User: How can a small protein fit a site that mixes charged groups, many of them arginines, with exposed hydrophobic side chains and glycine-bearing loops? The target is a TauD/TfdA-like domain-containing protein from Streptomycetaceae, and the design is a 70-residue minibinder.

Target sequence: MSGAAPAGAVRLWPAGAGDGSPARAWRFRSRGADLLRTAEELTGRRLAVVRDVTVGMPGDDGELVAQQGDFWFHTDATFLPEPPHWMIIAVQEAHAGGELELLPSEFLDTEALSAEATYLTPDGAVHTPVWEPLPGPPGTGRLRYREDRMLAGGDAAAVDRAQQAVSDAAAHALTVGALAPGECLLVDNWTVLHRRRTFTGRRVIRRLWLDETG

Starting binder sequence: EKLLRKEFRKRLKKQARKIIKRIKEDPNSDDSDDGDADFSDWDPEEVEEYVERIASDIIERNPDKFEPDP

Advisor: It has to cover hydrophobic surface while finding partners for any charges it removes from water. Nothing here is a binding measurement; both structures and outcomes are computed predictions. Mutations always refer to the binder, and the residues they contact belong to the target. Each candidate is built on, and compared with, the best design so far.

User: Consider D36→S + F39→V + I54→M. In helix 2, D36 touches target F79 and F39 covers T121 and P122; I54 in helix 3 meets L120. Does this raise, lower, or preserve predicted binding?

Advisor: It lowers predicted binding sharply. S36 only grazes target P122 and V39 has no stable contact, although M54 reaches L120 and L151. Losing the aromatic ring is a plausible cause, but no mutation is isolated.

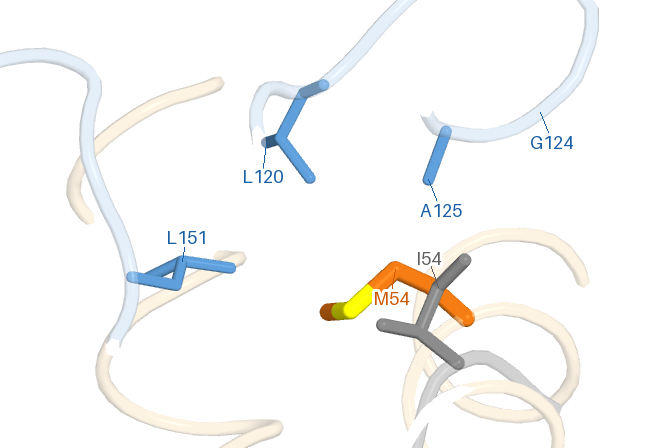
I54→M near target L120 and L151, with the old side chain gray, the new one orange and target residues blue. Dashes in these pictures mark polar contacts in a single prediction; some don't hold up in repeat predictions, and the text doesn't count them.

User: Is binding preserved with N28→G + D36→S + I58→L? Loop residue N28 skims target V65, D36 touches F79, and I58 in helix 3 contacts T118, L151 and G153.

Advisor: Yes, predicted binding is essentially preserved. G28 makes a backbone hydrogen bond with target V65, and L58 meets H127 and G153. D36→S is tolerated here, which points suspicion at the previous candidate's other mutations.

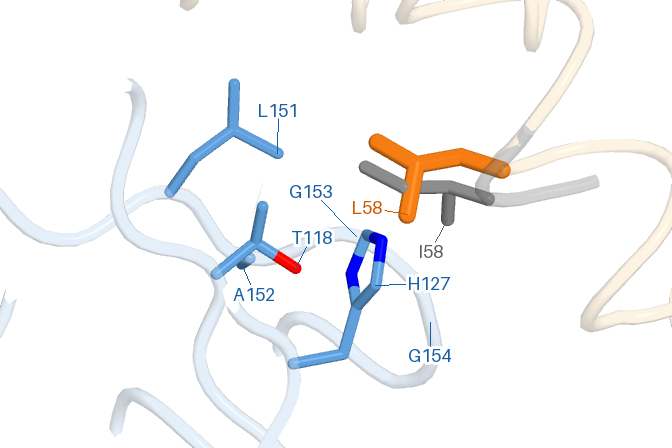
I58→L among target T118, H127, L151 and G153.

User: Is F8→V + Y50→F + R53→E predicted to strengthen or weaken binding? F8 in helix 1 covers target G153, G154 and A156. In helix 3, Y50 touches L120 and hydrogen-bonds to the T121 and G124 backbone, while R53 has no regular partner.

Advisor: Neither; predicted binding stays about the same. V8 loses contact, and F50 rests on target L120 and G124 without hydrogen bonds. Both the F8 ring and the tyrosine hydroxyl seem dispensable.

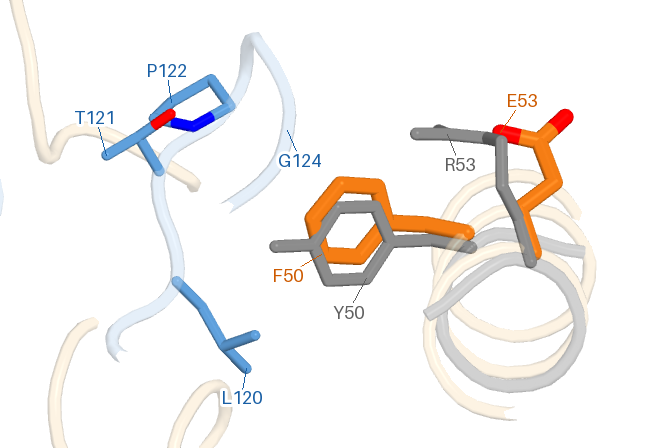
Y50→F + R53→E with target L120, T121, P122 and G124.

User: Consider L12→V + D26→N + R61→L. In helix 1, L12 touches target L151 and D26 hydrogen-bonds to Q67. R61 in helix 3 pairs with E116 and leans on H127. Does binding rise, fall, or hold?

Advisor: It is predicted to hold. V12 and N26 make only faint contact, and L61 keeps target H127. The salt bridge may be expendable, or new backbone bonds from binder N28 and D30 to target V65 may compensate.

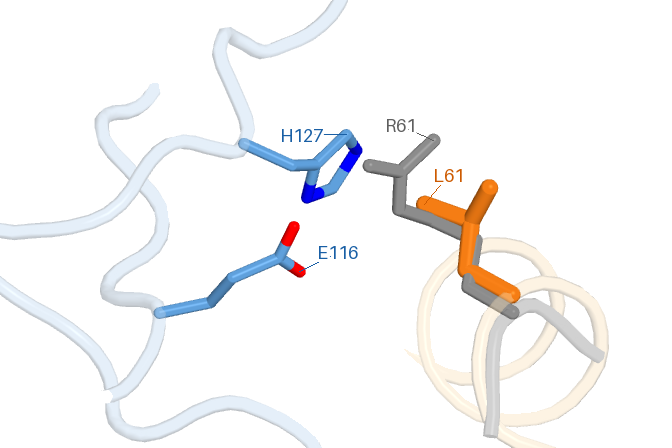
R61→L beside target E116 and H127.

User: Is binding preserved with D34→G + Y50→F + I54→V? D34 in helix 2 forms a salt bridge with target R51, Y50 bonds to T121 and G124, and I54 touches L120.

Advisor: Yes, essentially, in the prediction. G34 bonds to target R51 through its backbone, F50 keeps the ring's packing, and V54 touches L120 and A125. Retaining hydrophobic cover may be enough.

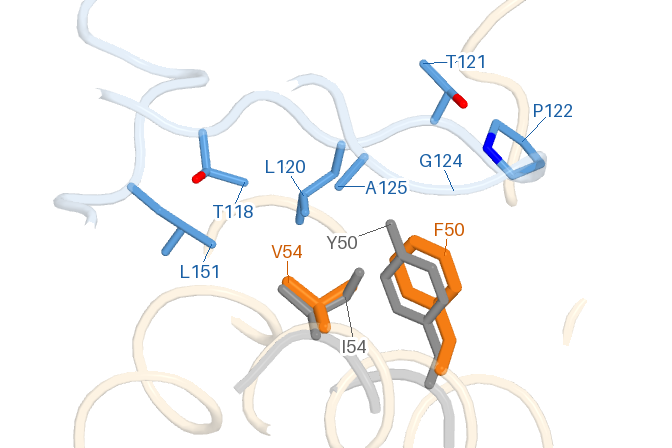
Y50→F + I54→V around target L120, T121, G124 and A125.

User: Is D36→N + F39→E + D57→Q predicted to strengthen or weaken binding? D36 meets target F79, F39 covers T121 and P122, and D57 in helix 3 brushes H127.

Advisor: It is predicted to weaken it greatly. Q57 gains a hydrogen bond to target H127, but N36 only skims R149 and E39 finds no lasting partner. Both candidates lacking F39 fare badly, suggesting its ring matters; aromatic faces generally stack well against proline.

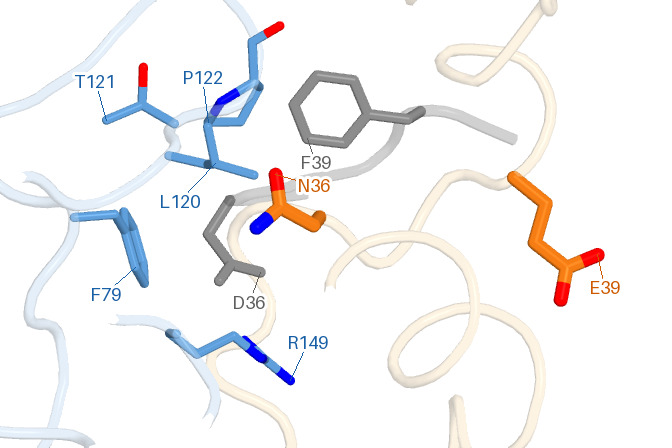
D36→N + F39→E near target F79, T121, P122 and R149.

User: Consider S29→T + D34→G + I58→L. Loop residue S29 grazes target V55, V65 and A66, D34 pairs with R51, and I58 contacts T118, L151 and G153. Is binding raised, lowered, or preserved?

Advisor: Preserved, as modelled. G34 loses contact, T29 hydrogen-bonds to target R146, and L58 meets H127, L151 and G153. Binder D33 takes over the bridge to target R51, so neighboring acids may cover for each other.

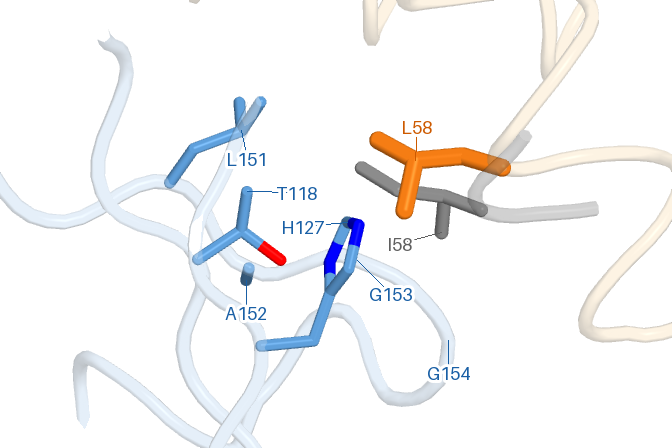
I58→L beside target H127, L151 and G153.

User: Is binding preserved with I23→W + N28→Y + R61→H? I23 in helix 1 lies against target R149, N28 skims V65, and R61 engages E116 and H127.

Advisor: No, predicted binding is reduced. W23 still meets target R149, Y28 gains L64, V65 and Q67, and H61 hydrogen-bonds to E116. Binder R22 loses its bond to the target D148 backbone, but the contacts don't clearly explain the decline.

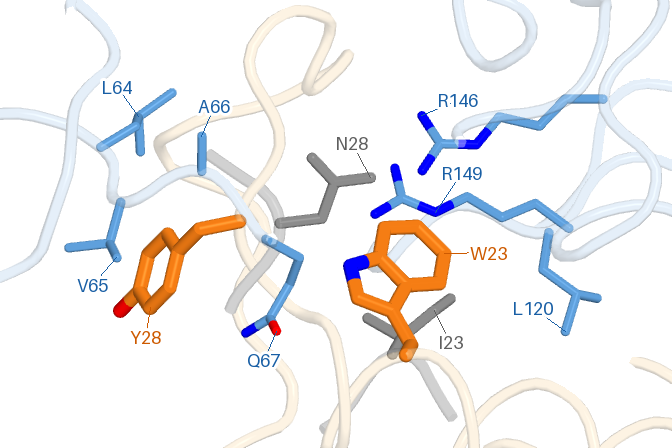
N28→Y + I23→W with target L64, V65, Q67 and R149.

User: Is I20→V + D36→P + K65→E predicted to strengthen or weaken binding? I20 in helix 1 touches target L120, D36 meets F79, and loop residue K65 brushes G154.

Advisor: Neither; the prediction is about the same. V20 hardly reaches target L120, while P36 rests on F79 and P122, and E65 on G154. Binder position 36 apparently needs no charge.

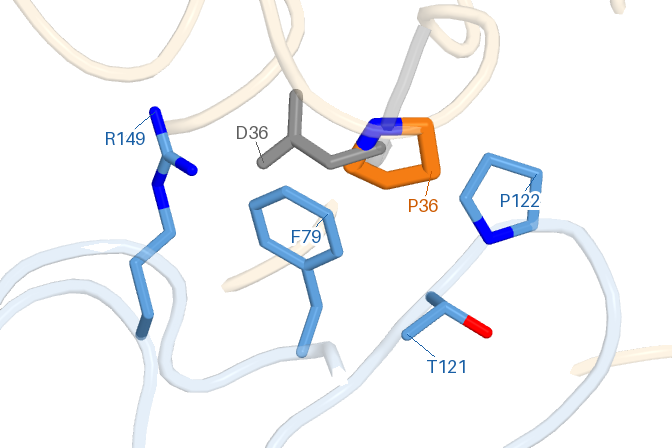
D36→P near target F79 and P122.

User: Consider S29→Y + D34→M + R61→S. S29 grazes target V55, V65 and A66, D34 pairs with R51, and R61 engages E116 and H127. Does this raise, lower, or preserve binding?

Advisor: It lowers predicted binding, and the binder shifts. Y29 and S61 lack stable contacts, while M34 lies on target T121 and P122. Each lost salt bridge is dispensable in an earlier candidate, so losing both, or the shift itself, may be responsible.

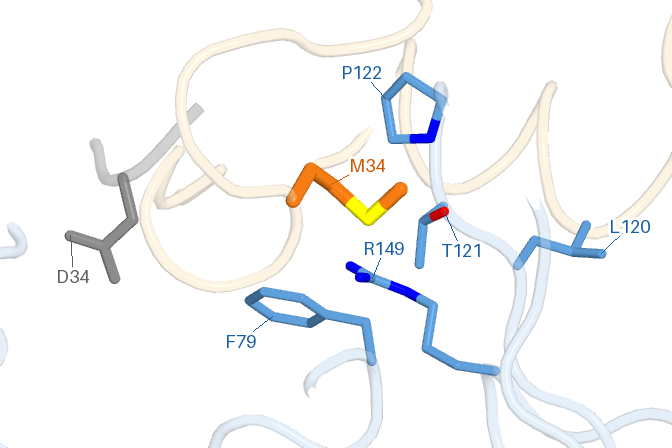
D34→M near target T121 and P122, with the old binder laid onto the new pose.

User: Is binding preserved with I19→F + I20→L + D26→Y? I19 in helix 1 touches target L120, R149 and L151, I20 meets L120, and D26 bonds to Q67.

Advisor: No, predicted binding is greatly reduced. F19 keeps target L120 and R149 but loses L151, L20 disengages, and Y26 merely brushes L64 and V65. This hydrophobic patch may be selective about shape, though the bulky Y26 could also contribute.

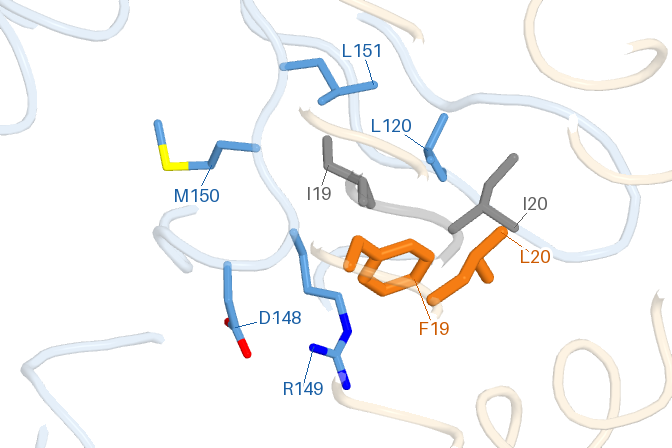
I19→F + I20→L by target L120, R149 and L151.

User: Is D26→A + D30→N + K65→E predicted to strengthen or weaken binding? D26 bonds to target Q67, loop residue D30 pairs with R196, and K65 brushes G154.

Advisor: Neither; predicted binding stays level. A26 loses contact, N30 meets target F199 and the Q67 backbone, and E65 touches G154. Binder D31 now pairs with target R196, probably cushioning the lost charge.

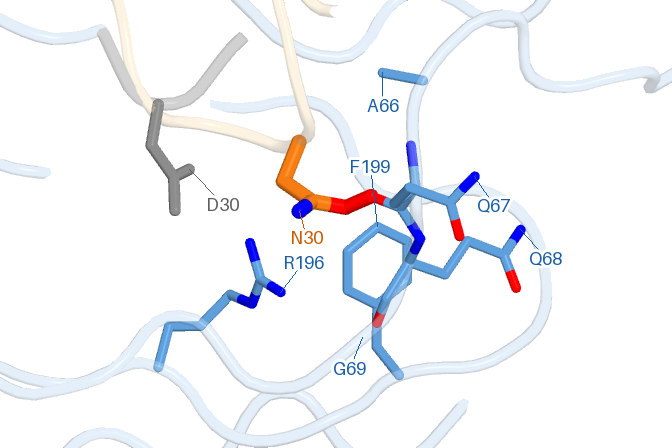
D30→N near target Q67, R196 and F199, with the old binder laid onto the new pose.

User: Consider I23→M + Y50→F + I58→L. I23 touches target R149, Y50 bonds to T121 and G124, and I58 contacts T118, L151 and G153. Does binding rise, fall, or hold?

Advisor: It is expected to hold. M23 keeps target R149, F50 retains the ring contacts, and L58 meets H127 and L151, so these conservative mutations seem to maintain enough packing. The starting sequence remains the best design so far.

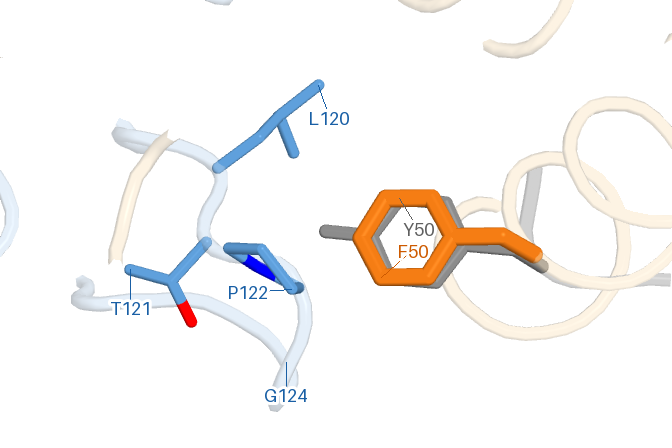
Y50→F beside target L120, T121 and G124.

User: Is binding preserved with A16→M + P27→G + S32→A? A16 in helix 1 scarcely reaches target L120 and L151, and loop residues P27 and S32 have no regular contacts.

Advisor: Preserved and improved, in the prediction. M16 rests on both leucines, and the A32 backbone bonds to target R207. G27 has no stable contact, but binder D26, N28 and S29 gain target R146, G56 and Q68, respectively. Methionine may fill a gap while glycine lets the loop settle; their contributions aren't separable. All three mutations carry forward in the new best design so far.

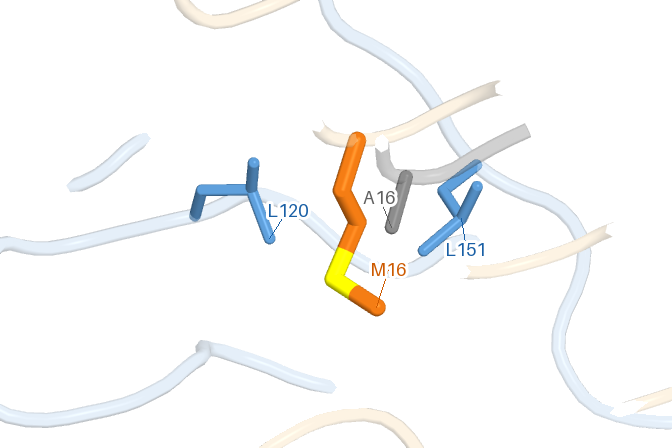
A16→M beside target L120 and L151.

User: Is adding L12→N + D30→E + I58→L predicted to strengthen or weaken binding? Here L12 touches target L151, D30 pairs with R196 and R203 and touches F199, and I58 meets G153.

Advisor: It is predicted to strengthen it. E30 keeps both salt bridges, lies against target V55 and I205, and bonds through its backbone to R207. N12 and L58 make only glancing contacts. Glutamate's extra methylene is therefore a plausible explanation, though it isn't tested alone. These mutations also carry forward.

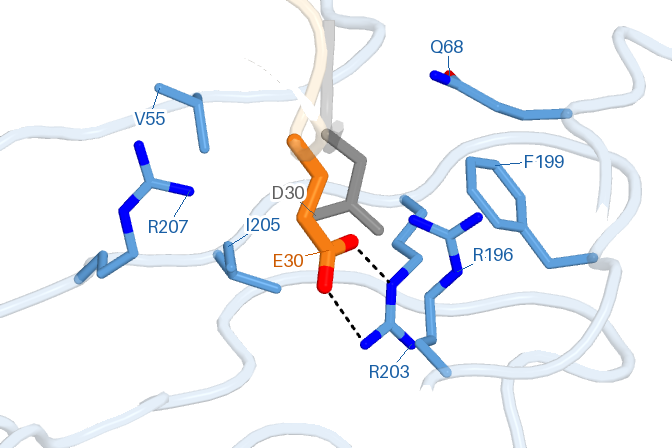
D30→E among target V55, R196, R203, I205 and R207.

User: Consider Q15→R + D26→S + S29→T. Q15 in helix 1 touches target L151, D26 now pairs with R146 and R149, and S29 bonds to Q68. Is binding raised, lowered, or preserved?

Advisor: Predicted binding falls steeply. R15 keeps target L151, but S26 loses both bridges and T29 only grazes V55 and G56. D26, replaceable in the starting design, may matter now that it engages arginines. Adding a positive charge could also hurt.

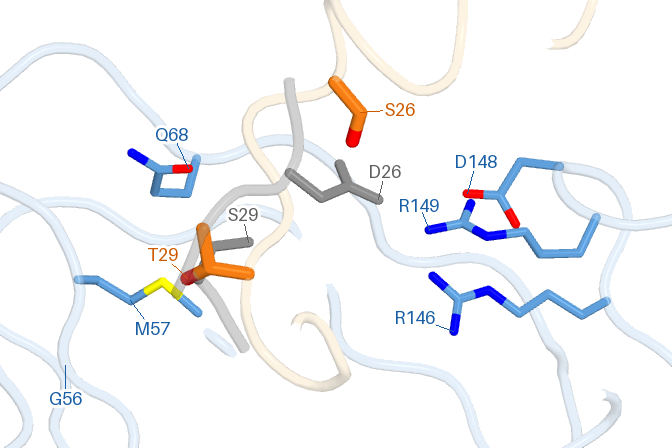
S29→T + D26→S near target G56, Q68, R146 and R149.

User: Is binding preserved with S29→T + D34→G + W42→M? S29 bonds to target Q68, D34 engages R51 and W209, and loop residue W42 rests on P122.

Advisor: Yes, predicted binding is essentially preserved, and the best design so far is unchanged. M42 keeps target P122, while T29 and G34 make only slight contact. Tolerance of T29 suggests that the previous drop owes more to D26→S or Q15→R.

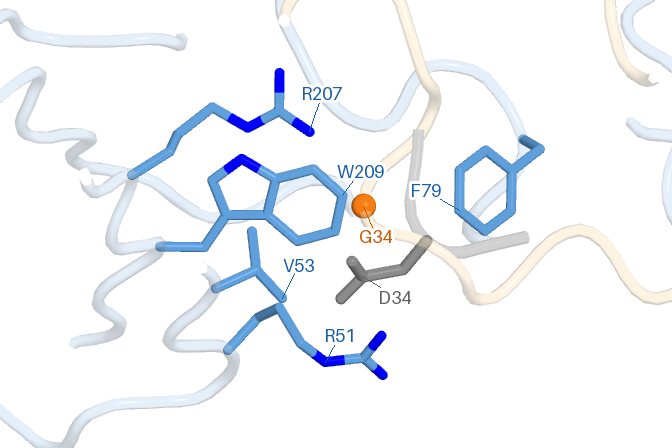
D34→G near target R51, R207 and W209.

User: Is N12→Q + I23→E + I54→N predicted to strengthen or weaken binding? N12 brushes target L151, A152 and G153, I23 lies against R149, and I54 touches G124.

Advisor: It is predicted to weaken it severely. The binder cannot be placed reliably, so its new contacts are unknown. Making two isoleucines polar may disrupt the interface or the packing of the binder's own helices.

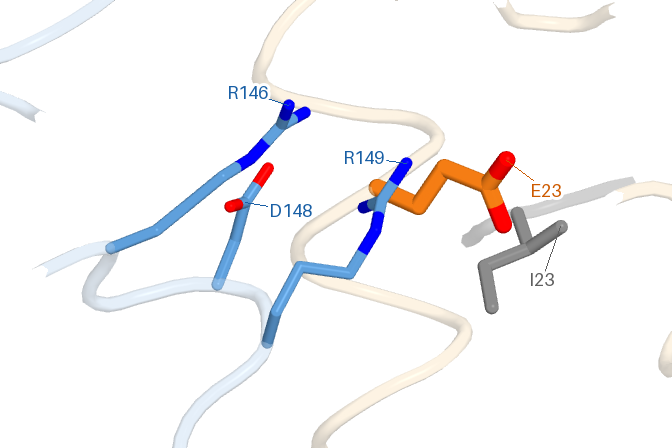
I23→E near target R146, D148 and R149, with the variant laid onto the earlier design's pose.

User: Which design is best overall, and what does this target want?

Advisor: The best predicted design carries L12→N + A16→M + P27→G + D30→E + S32→A + I58→L. It ranks above the start, and its interface is modelled with confidence.

Final binder sequence: EKLLRKEFRKRNKKQMRKIIKRIKEDGNSEDADDGDADFSDWDPEEVEEYVERIASDLIERNPDKFEPDP

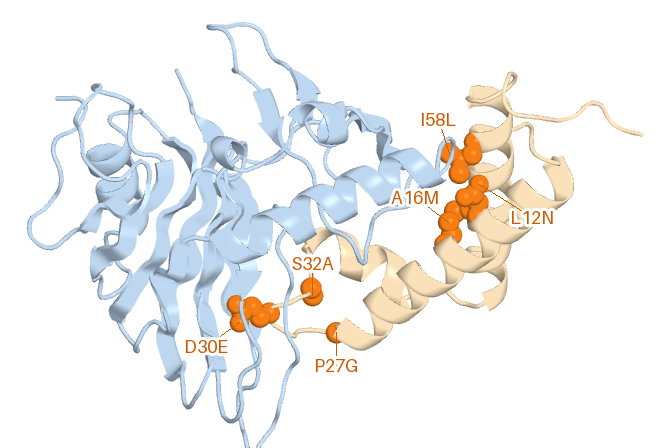
The final complex, with the target pale blue, the binder pale orange and side chains that differ from the start as orange spheres.

Advisor: The predictions favor a fitted hydrophobic surface beside an acidic loop, although grouped mutations leave individual roles inferred. They favor methionine at binder 16 against target L120 and L151, aliphatic side chains at binder 19 and 23 along target R149, and a hydrophobic residue at binder 54. Aromatic rings at binder 39 and 50 cover the target's L120 to G124 stretch, with the tyrosine hydroxyl optional.

For the target's arginines, they favor aspartate at binder 26 facing R146 and R149, and glutamate at binder 30 reaching R196 and R203, in a loop whose backbone bonds to R207. Binder positions 8, 34, 36, 42 and 58 accept some substitution. The changes to avoid are those found in the poorest predictions: removing the binder's F39 ring, reshaping I19 and I20 together, making I23 and I54 polar, or removing an engaged acid while adding positive charge.